Mutating a minibinder against a DZANK-type domain protein

The target is a DZANK-type domain-containing protein from Oscillospiraceae, and the sequence used here may represent just one of its domains.

Target sequence: MEERKTATYEITSEAGGNRYRFYCDVSGALVCITKPYHADTPKEELILAWEKEGRQHFNKCRKCGKWIIDAVYNPVVFECTDCAPFEYETRYCKSCGAKINVDAGERFCPVCKKKLHYEGG

Starting binder, a helical design of 80 residues: NNLEGQEIDEAELIRLYEEAEQYMSEEQREKLAQFVKVLLRMIRANGGTMSKARVWRQFKRFLRRQGVSQAEIDAIFAQQ

Folding the sequences together gives this model.
């Protein structure tokens, strides 16, 4: 959806300028709402809001260029989880068969919500 | 090594980072710093600790991808 210069954003106009809302390009989560900014052009204003407040919350996927939060970022290769899924040990939920990332420490199956029991080694 | 149930905090991660730097070029160290910065944020977001097994596995994978030899990786982790 959005280009590589900033994360996907929305603007809220206020008396003192425009506030920017930056969203994770993979998860869609609202990540940051900036202070109001004003600049001579819309492009300068976006870049000002991005560089001052927005960028610090994001990683850029070096493969696809999307801007993403830590939760969907694989830092081993500097790529989003769509491009490089996490390398983790897997198990399967005994109740529904869903694939479970053991390293994430989930206490409940994300699919069926039943309590998980991890077996040791 | 069975690291099941063990946790790692920020201070331990920083010590591991400092040890790893000794085996890496300036370009590799820049990438190492980026990698460790993300792990530190994850530790903070998880209440100050994270699974040691997960962190060690990811860290070793990162080092291998940077071209750090297995002997060097073993030496780095022997200090922990």
């Amino acid at each position: 959806m959005e280009e590589r210069k900033t994360a996907t954003y929305e603007i809220t106009s206020e008396a003192g300028g425009n506030r920017y809302r930056f969203y994770c390009d993979v998860s869609g989560a609202l990540v940051c709402i900036t202070k109001p900014y004003h600049a001579d052009t819309p492009k300068e204003e976006l870049i000002l809001a991005w560089e001052k407040e927005g960028r610090q919350h994001f990683n850029k996927c070096r493969k696809c260029g999307k801007w993403i939060i830590d939760a969907v970022y694989n830092p081993v290769v500097f790529e989003c989880t769509d491009c490089a899924p996490f390398e983790y040990e897997t198990r399967y939920c005994k109740s529904c068969g869903a694939k479970i990332n053991v390293d994430a420490g989930e206490r409940f199956c994300p699919v069926c919500k039943k309590k998980l029991h991890y077996e040791g080694g | 090594n069975n690291l099941e149930g063990q946790e790692i905090d920020e201070a331990e991660l920083i010590r591991l980072y400092e040890e790893a730097e000794q085996y890496m070029s300036e370009e590799q160290r820049e990438k190492l710093a980026q990698f460790v910065k993300v792990l530190l944020r994850m530790i903070r977001a998880n209440g100050g600790t994270m699974s040691k097994a997960r962190v060690w596995r990811q860290f070793k994978r990162f080092l291998r991808r940077q071209g750090v030899s297995q002997a060097e990786i073993d030496a780095i982790f022997a200090q922990q």

The site consists mostly of target loops, where the hydrophobic residues Y73, P75, V76, V77, F78 and F86 lie among the acidic D70, E87 and E89. Target N59 joins from a strand and D103 from a helix. The binder faces this surface with helices 2 and 3.

None of these binders has been made or assayed, so all structures and binding effects are predictions. Every mutation is in the binder, and each mutant is compared with its parent, the best design up to that point.

Q: What does F62N do, given that binder F62 in helix 3 rests against target V76 and F78?

A: It is predicted to be very damaging, and no reliable bound arrangement emerges. Asparagine is small and polar, so it probably cannot replace the ring's cover over these hydrophobic side chains.

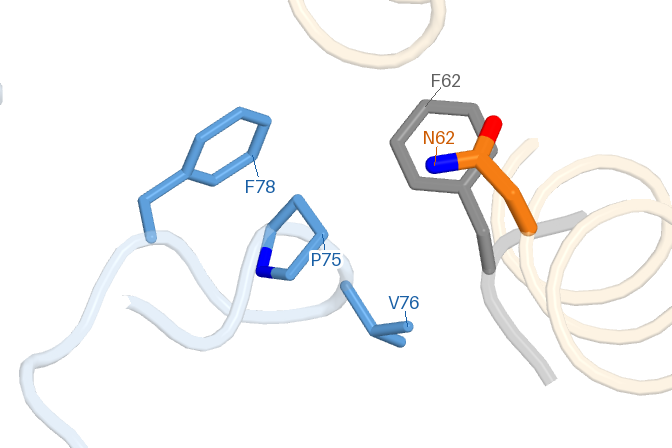
F62N near target P75, V76 and F78, with the old side chain gray, the new one orange and target residues blue. Dashes in these pictures mark polar contacts in a single prediction; the text goes by what most predictions agree on, which may be fewer bonds.

Q: How does E4T/Q34V/V38I/R65V fare? Binder Q34 touches target F78, V38 meets target Y73 and P75, and R65 lies against target V77, while binder E4 has no steady partner.

A: The mutant is far inferior by the score, and its placement is uncertain. Side chains that branch close to the backbone may fit poorly at 34 and 65, but no single mutation can be blamed.

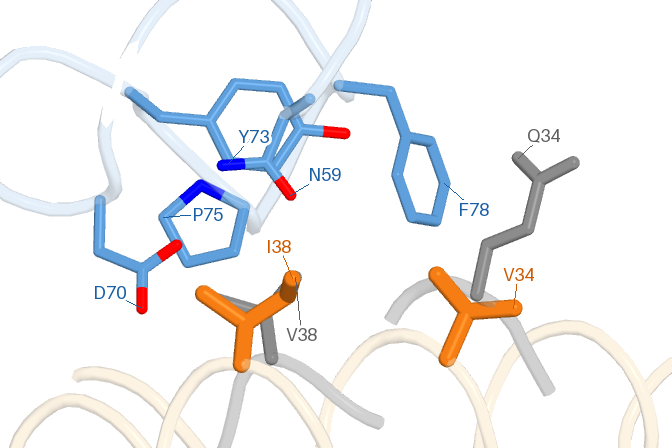
V38I and Q34V beside target Y73, P75 and F78.

Q: What about K31V/F35T/R61W/F62M? Binder K31, F35 and F62 together cover target P75, V76 and F78, and R61 leans on target E87.

A: The set is predicted to be very harmful, leaving no dependable model of the complex. Removing both phenylalanines from the hydrophobic patch is a plausible cause, although the other mutations may contribute.

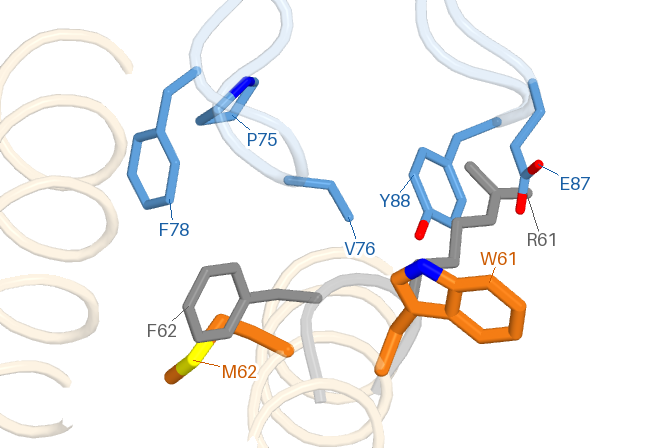
R61W and F62M with target V76, F78 and E87.

Q: Does R54N matter, when binder R54 in helix 3 has no steady target contact?

A: It is predicted to weaken binding. The binder shifts, N54 grazes target D103, and binder R57 settles against that same aspartate. These contacts do not readily explain the loss.

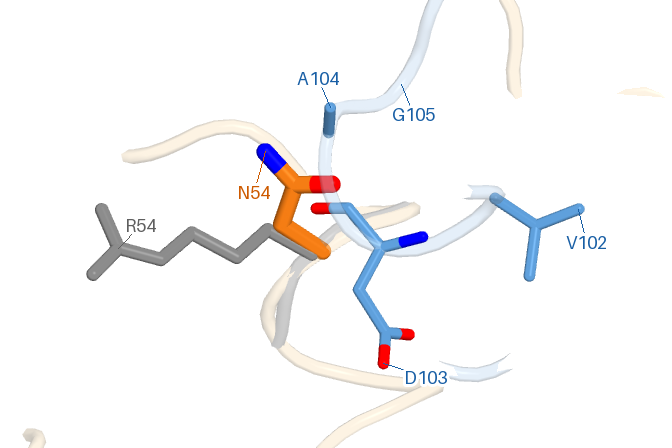
R54N near target V102 and D103, with the old binder laid onto the new pose.

Q: What follows from L16V/R54F/R61L/E72M? Of the replaced residues, only R61 has a consistent partner, target E87.

A: The combination is predicted to be tolerated, with no clear gain, so the parent stays. Binder F54 reaches target F86, Y88 and D103, L61 meets target V76 and E87, and R57 picks up target E89. The new packing may offset the loss of positive charge near an acidic surface.

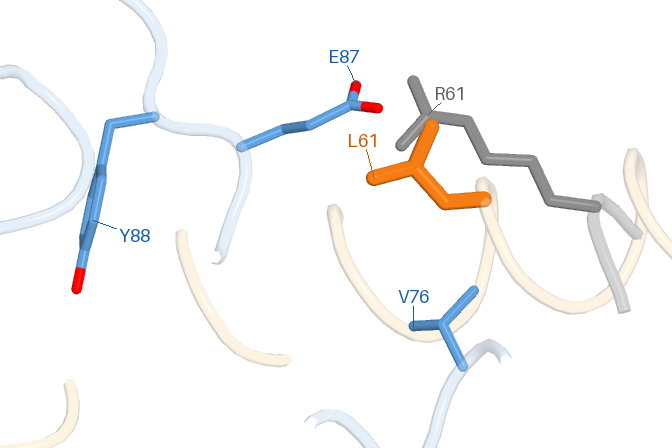
R61L beside target V76, E87 and Y88.

Q: How does K31V/V38F/M42H/R54N compare? In helix 2, K31 touches target F78, V38 target Y73 and P75, and M42 target D70; binder R54 lacks a steady partner.

A: It is far inferior by the score and cannot be placed with confidence. Phenylalanine may be too bulky for the space valine fills at 38, and R54N is already unfavorable alone.

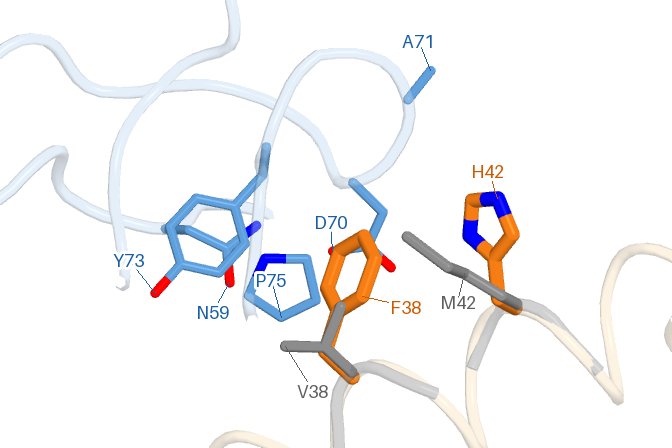
V38F and M42H near target D70, Y73 and P75, with the mutant laid onto the earlier design's pose.

Q: What is the effect of R57F/Q58L/R61E/A75E? Binder R57 forms a salt bridge with target D103, Q58 touches target V76, and R61 meets target E87. Binder A75 makes no lasting contact.

A: The set is predicted to be advantageous, and this mutant becomes the parent. F57 lies along target E87, Y88 and E89, L58 keeps the contact with target V76, and binder R54 now rests on target Y88. The added packing probably outweighs the cost of putting E61 near the equally negative target E87, though no mutation is isolated here.

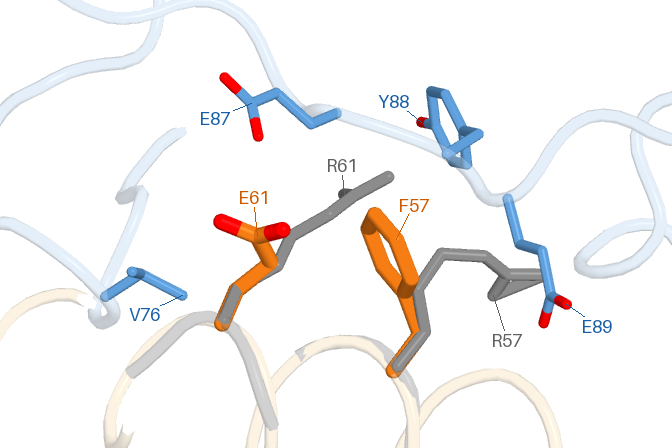
R57F and R61E with target E87, Y88 and E89, the old binder laid onto the new pose.

Q: What happens with F35W/A53P/E61Q/F62W? Binder F35 and F62 share target P75, V76 and F78 between them, A53 brushes target D103, and E61 sits near target E87.

A: This is predicted to be highly damaging, with no trustworthy pose. The tryptophans may overfill the hydrophobic patch and proline may distort helix 3, hiding any benefit of removing the charge at 61.

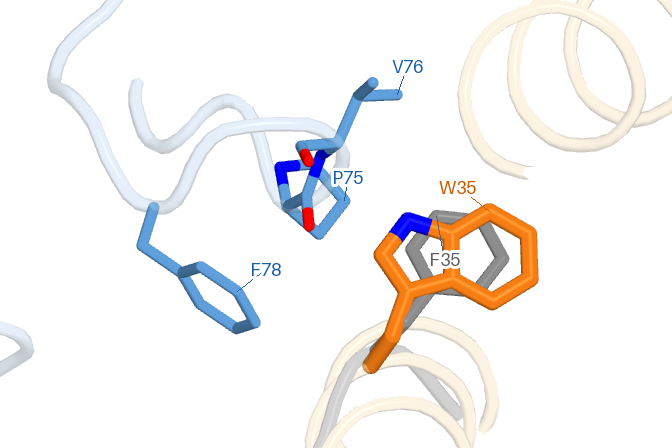
F35W beside target P75, V76 and F78.

Q: And K31F/R41H/R54K? Binder K31 touches target F78, while R41 hydrogen-bonds to target N59 and pairs with D70. Binder R54 now has a salt bridge to target D103, packing against Y88 and a hydrogen bond to the E87 backbone.

A: Binding is predicted to weaken greatly, and the complex is too uncertain to read. Histidine is short and mostly neutral, and lysine lacks arginine's broad hydrogen-bonding tip, so both polar networks may suffer.

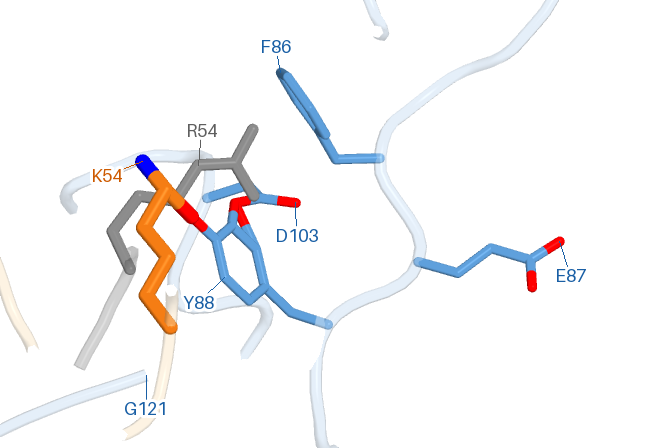
R54K among target F86, E87, Y88 and D103.

Q: What does E61R do on its own, where the binder's glutamate sits close to target E87?

A: It is predicted to strengthen binding and is carried forward. The restored arginine lies against target E87 and forms a salt bridge with it. Since nothing else is mutated, the gain belongs to this position, most likely because attraction replaces repulsion.

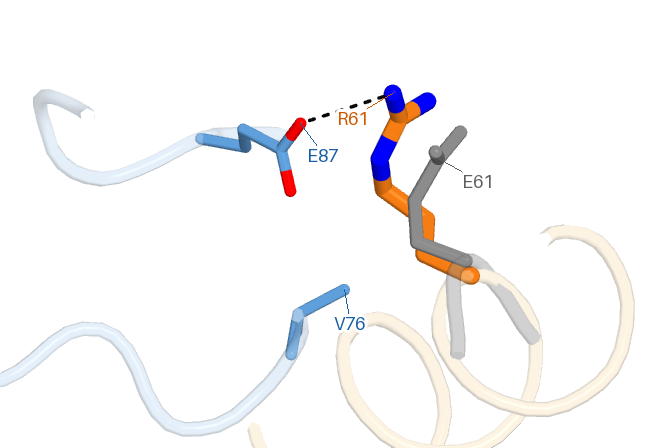
E61R next to target V76 and E87.

Q: How does E4A/Q34V/R54M perform? Binder E4 skims target Y118, Q34 touches target F78, and R54 engages target E87, Y88 and D103.

A: It is much inferior by the score, without a credible bound position. Methionine cannot reproduce arginine's salt bridge or backbone hydrogen bond, and valine may fall short of target F78. Either could contribute.

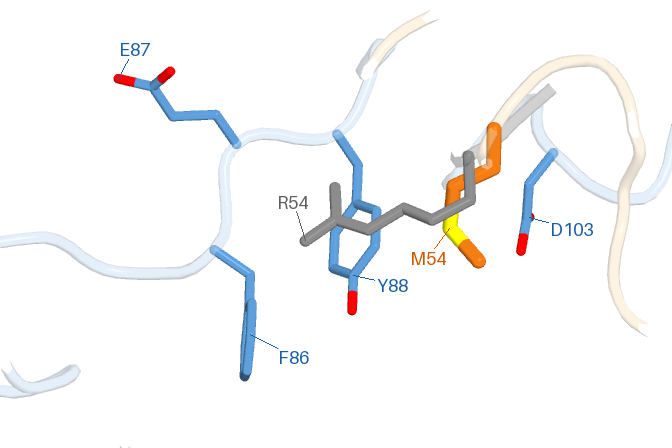
R54M with target E87, Y88 and D103.

Q: What comes of Q6E/T49V/F57R? Binder F57 lies along target E87, Y88 and E89, whereas the binder's loop residues Q6 and T49 have no regular partners.

A: The set is predicted to be very harmful. R57 touches target E89 and regains its salt bridge to D103, and binder R61 gains a hydrogen bond to the target E87 backbone. However, binder R54 loses its own bond to that backbone and its packing on target Y88. The loop positions still make no steady contact, which suggests that the ring at 57 is worth more than the salt bridge.

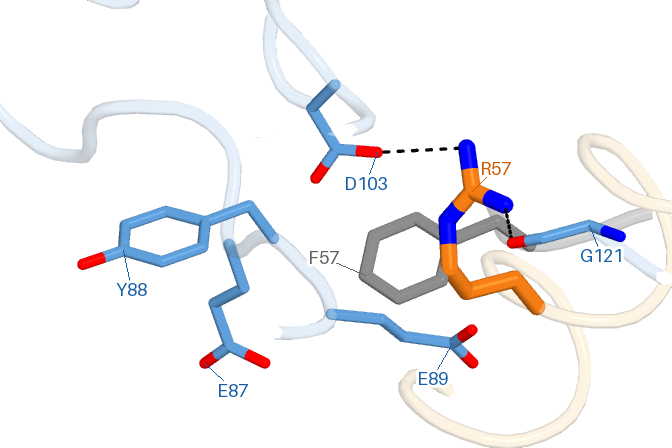
F57R near target E87, Y88, E89 and D103.

Q: What does R54W do alone, replacing the arginine that engages target E87, Y88 and D103?

A: It is predicted to weaken binding. W54 rests on target F86 and Y88, and the binder shifts, bringing L58 onto target F86 and M42 onto target D70. Meanwhile binder K31 leaves target F78 and V38 leaves target P75. The new packing apparently does not repay these losses and the arginine's polar bonds.

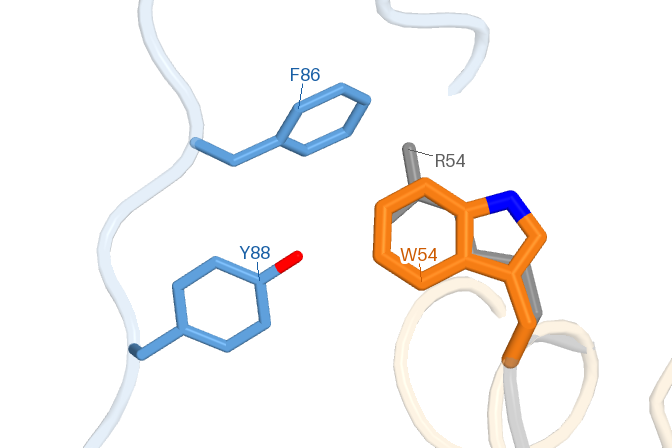
R54W with target F86 and Y88, the old binder laid onto the new pose.

Q: Where does F35M/A53Y/F62A rank? The two binder phenylalanines cover target P75, V76 and F78, and A53 has no steady partner in this parent.

A: It is far inferior by the score, and no convincing complex is modelled. This agrees with F62N in suggesting that the patch needs its aromatic cover, although the added tyrosine could also interfere.

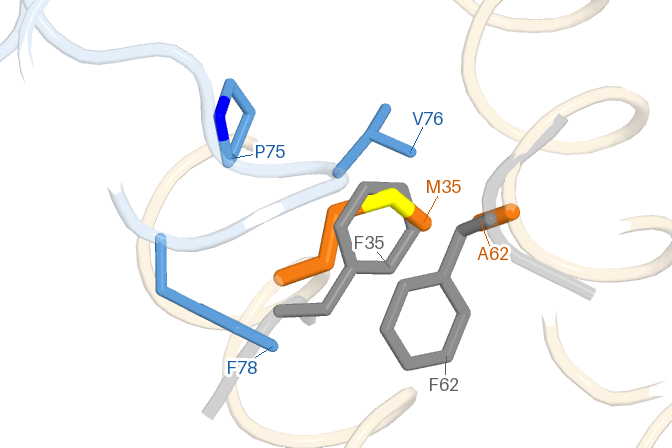
F35M and F62A beside target P75, V76 and F78.

Q: What about R54K/F57W/R61M? Together these helix 3 residues contact target E87, Y88 and E89, with salt bridges from R54 to target D103 and from R61 to target E87.

A: The combination is predicted to be severely damaging. The binder moves, K54 has no stable partner, W57 meets target F86 and Y88, and M61 meets target V76. Binder K31 also loses target F78. Giving up both salt bridges at once is a likely part of the cost.

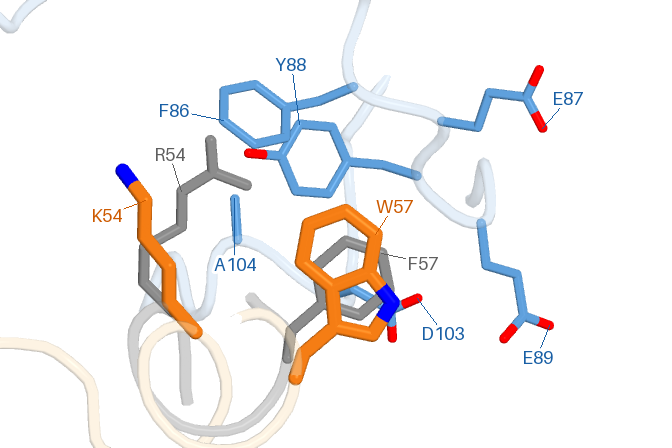
F57W and R54K among target F86, E87, Y88 and D103.

Q: How does E4F/F57L/R65E turn out? Binder E4 grazes target Y118, F57 spans target E87 to E89, and R65 touches target V76 and V77.

A: Binding is predicted to weaken sharply. F4 only brushes target E106, L57 meets target Y88 and D103, and E65 keeps only target V77. Leucine may cover the loop less well than a flat ring, and extra negative charge may suit this acidic site poorly.

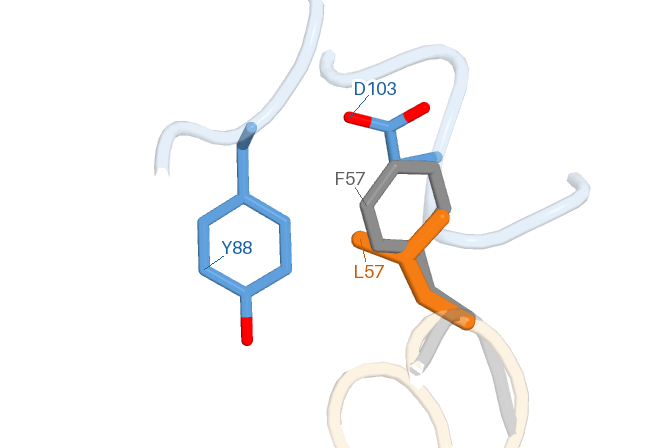
F57L near target Y88 and D103, with the old binder laid onto the new pose.

Q: What does R41H/A53Y/F57K/R65L change? Binder R41 bonds with target N59 and D70, F57 covers target E87 to E89, and R65 meets target V76 and V77; binder A53 has no consistent contact.

A: The mutant is greatly inferior by the score, with its binding position unresolved. Losing the polar bonds at 41 and the ring at 57 could account for this, but the effects cannot be separated.

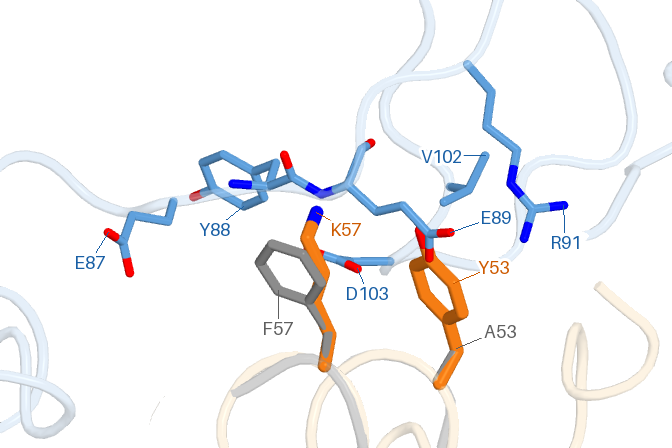
F57K and A53Y near target E87, Y88, E89 and D103, with the mutant laid onto the earlier design's pose.

Q: What results from Q22K/R54W/L58Q? Binder R54 engages target E87, Y88 and D103, L58 touches target V76, and Q22 in helix 1 has no steady partner.

A: The set is predicted to be helpful and becomes the parent. W54 rests on target F86, Q58 lightly touches target V76, F86 and E87, and K22 makes no lasting contact. Binder R61 gains target V76, F35 loses target F78, and binder R65 replaces K31 as the positive charge near target R62. Because R54W alone is unfavorable in the same parent, its companions matter. Perhaps a flexible glutamine one turn away accommodates the tryptophan better than leucine does, though Q22K may play a part.

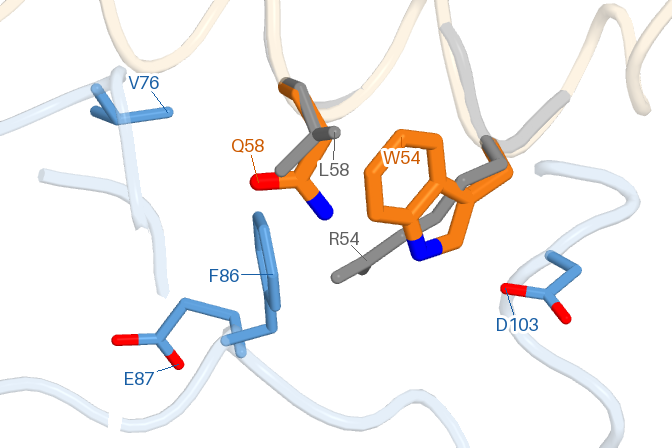
R54W and L58Q with target V76, F86 and E87, the old binder laid onto the new pose.

Q: How does N1W/Q34M/R64T fare? Binder Q34 lies against target F78, while N1 and R64 have no regular target contacts.

A: It is predicted to be harmless but about level with the parent, which is kept. M34 still meets target F78, and W1 and T64 find no steady partners. Binder R65 is no longer close to target R62, without evident benefit. Methionine probably offers much the same reach as glutamine.

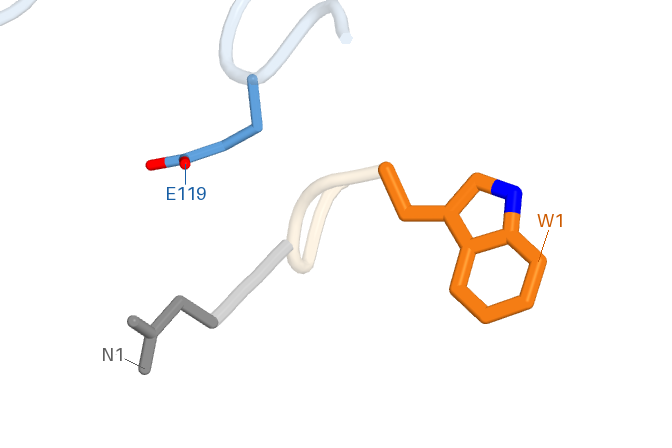
N1W near target E119, with the old binder laid onto the new pose.

The best design overall carries Q22K/R54W/R57F relative to the start, with positions 58 and 61 back at their original residues and A75E also retained. It is far superior to the start by the score, and its interface is modelled with confidence.

Final sequence: NNLEGQEIDEAELIRLYEEAEKYMSEEQREKLAQFVKVLLRMIRANGGTMSKAWVWFQFKRFLRRQGVSQAEIDEIFAQQ

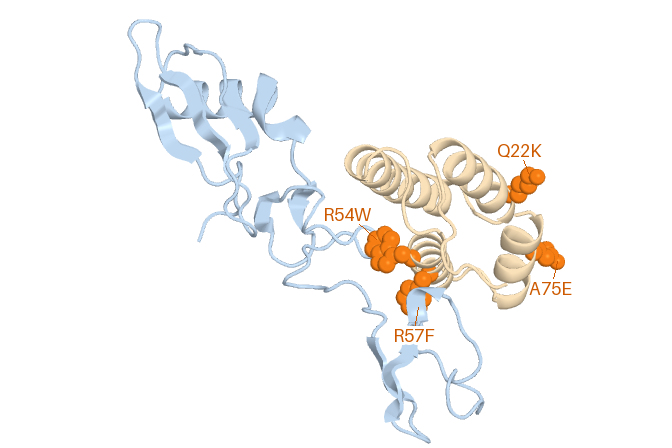
The whole final complex, with the target pale blue, the binder pale orange and side chains that differ from the start as orange spheres.

The predictions favor a binder that covers target Y73, P75, V76 and F78 with phenylalanines at 35 and 62 and valine at 38, flanked by long side chains at 31, 34 and 65. The evidence is most direct for binder F62, since the others change only in groups. For the acidic parts of the site, they favor arginine at 41, facing target N59 and D70, and especially at 61, facing target E87.

Along the target loop from F86 to E89, they favor phenylalanine at binder position 57 and tryptophan at 54 accompanied by glutamine at 58. With leucine at 58, arginine is the better choice at 54. They argue against an acid at 61, asparagine at 54 or 62, and combinations that shrink or enlarge the central phenylalanines or give up several salt bridges together.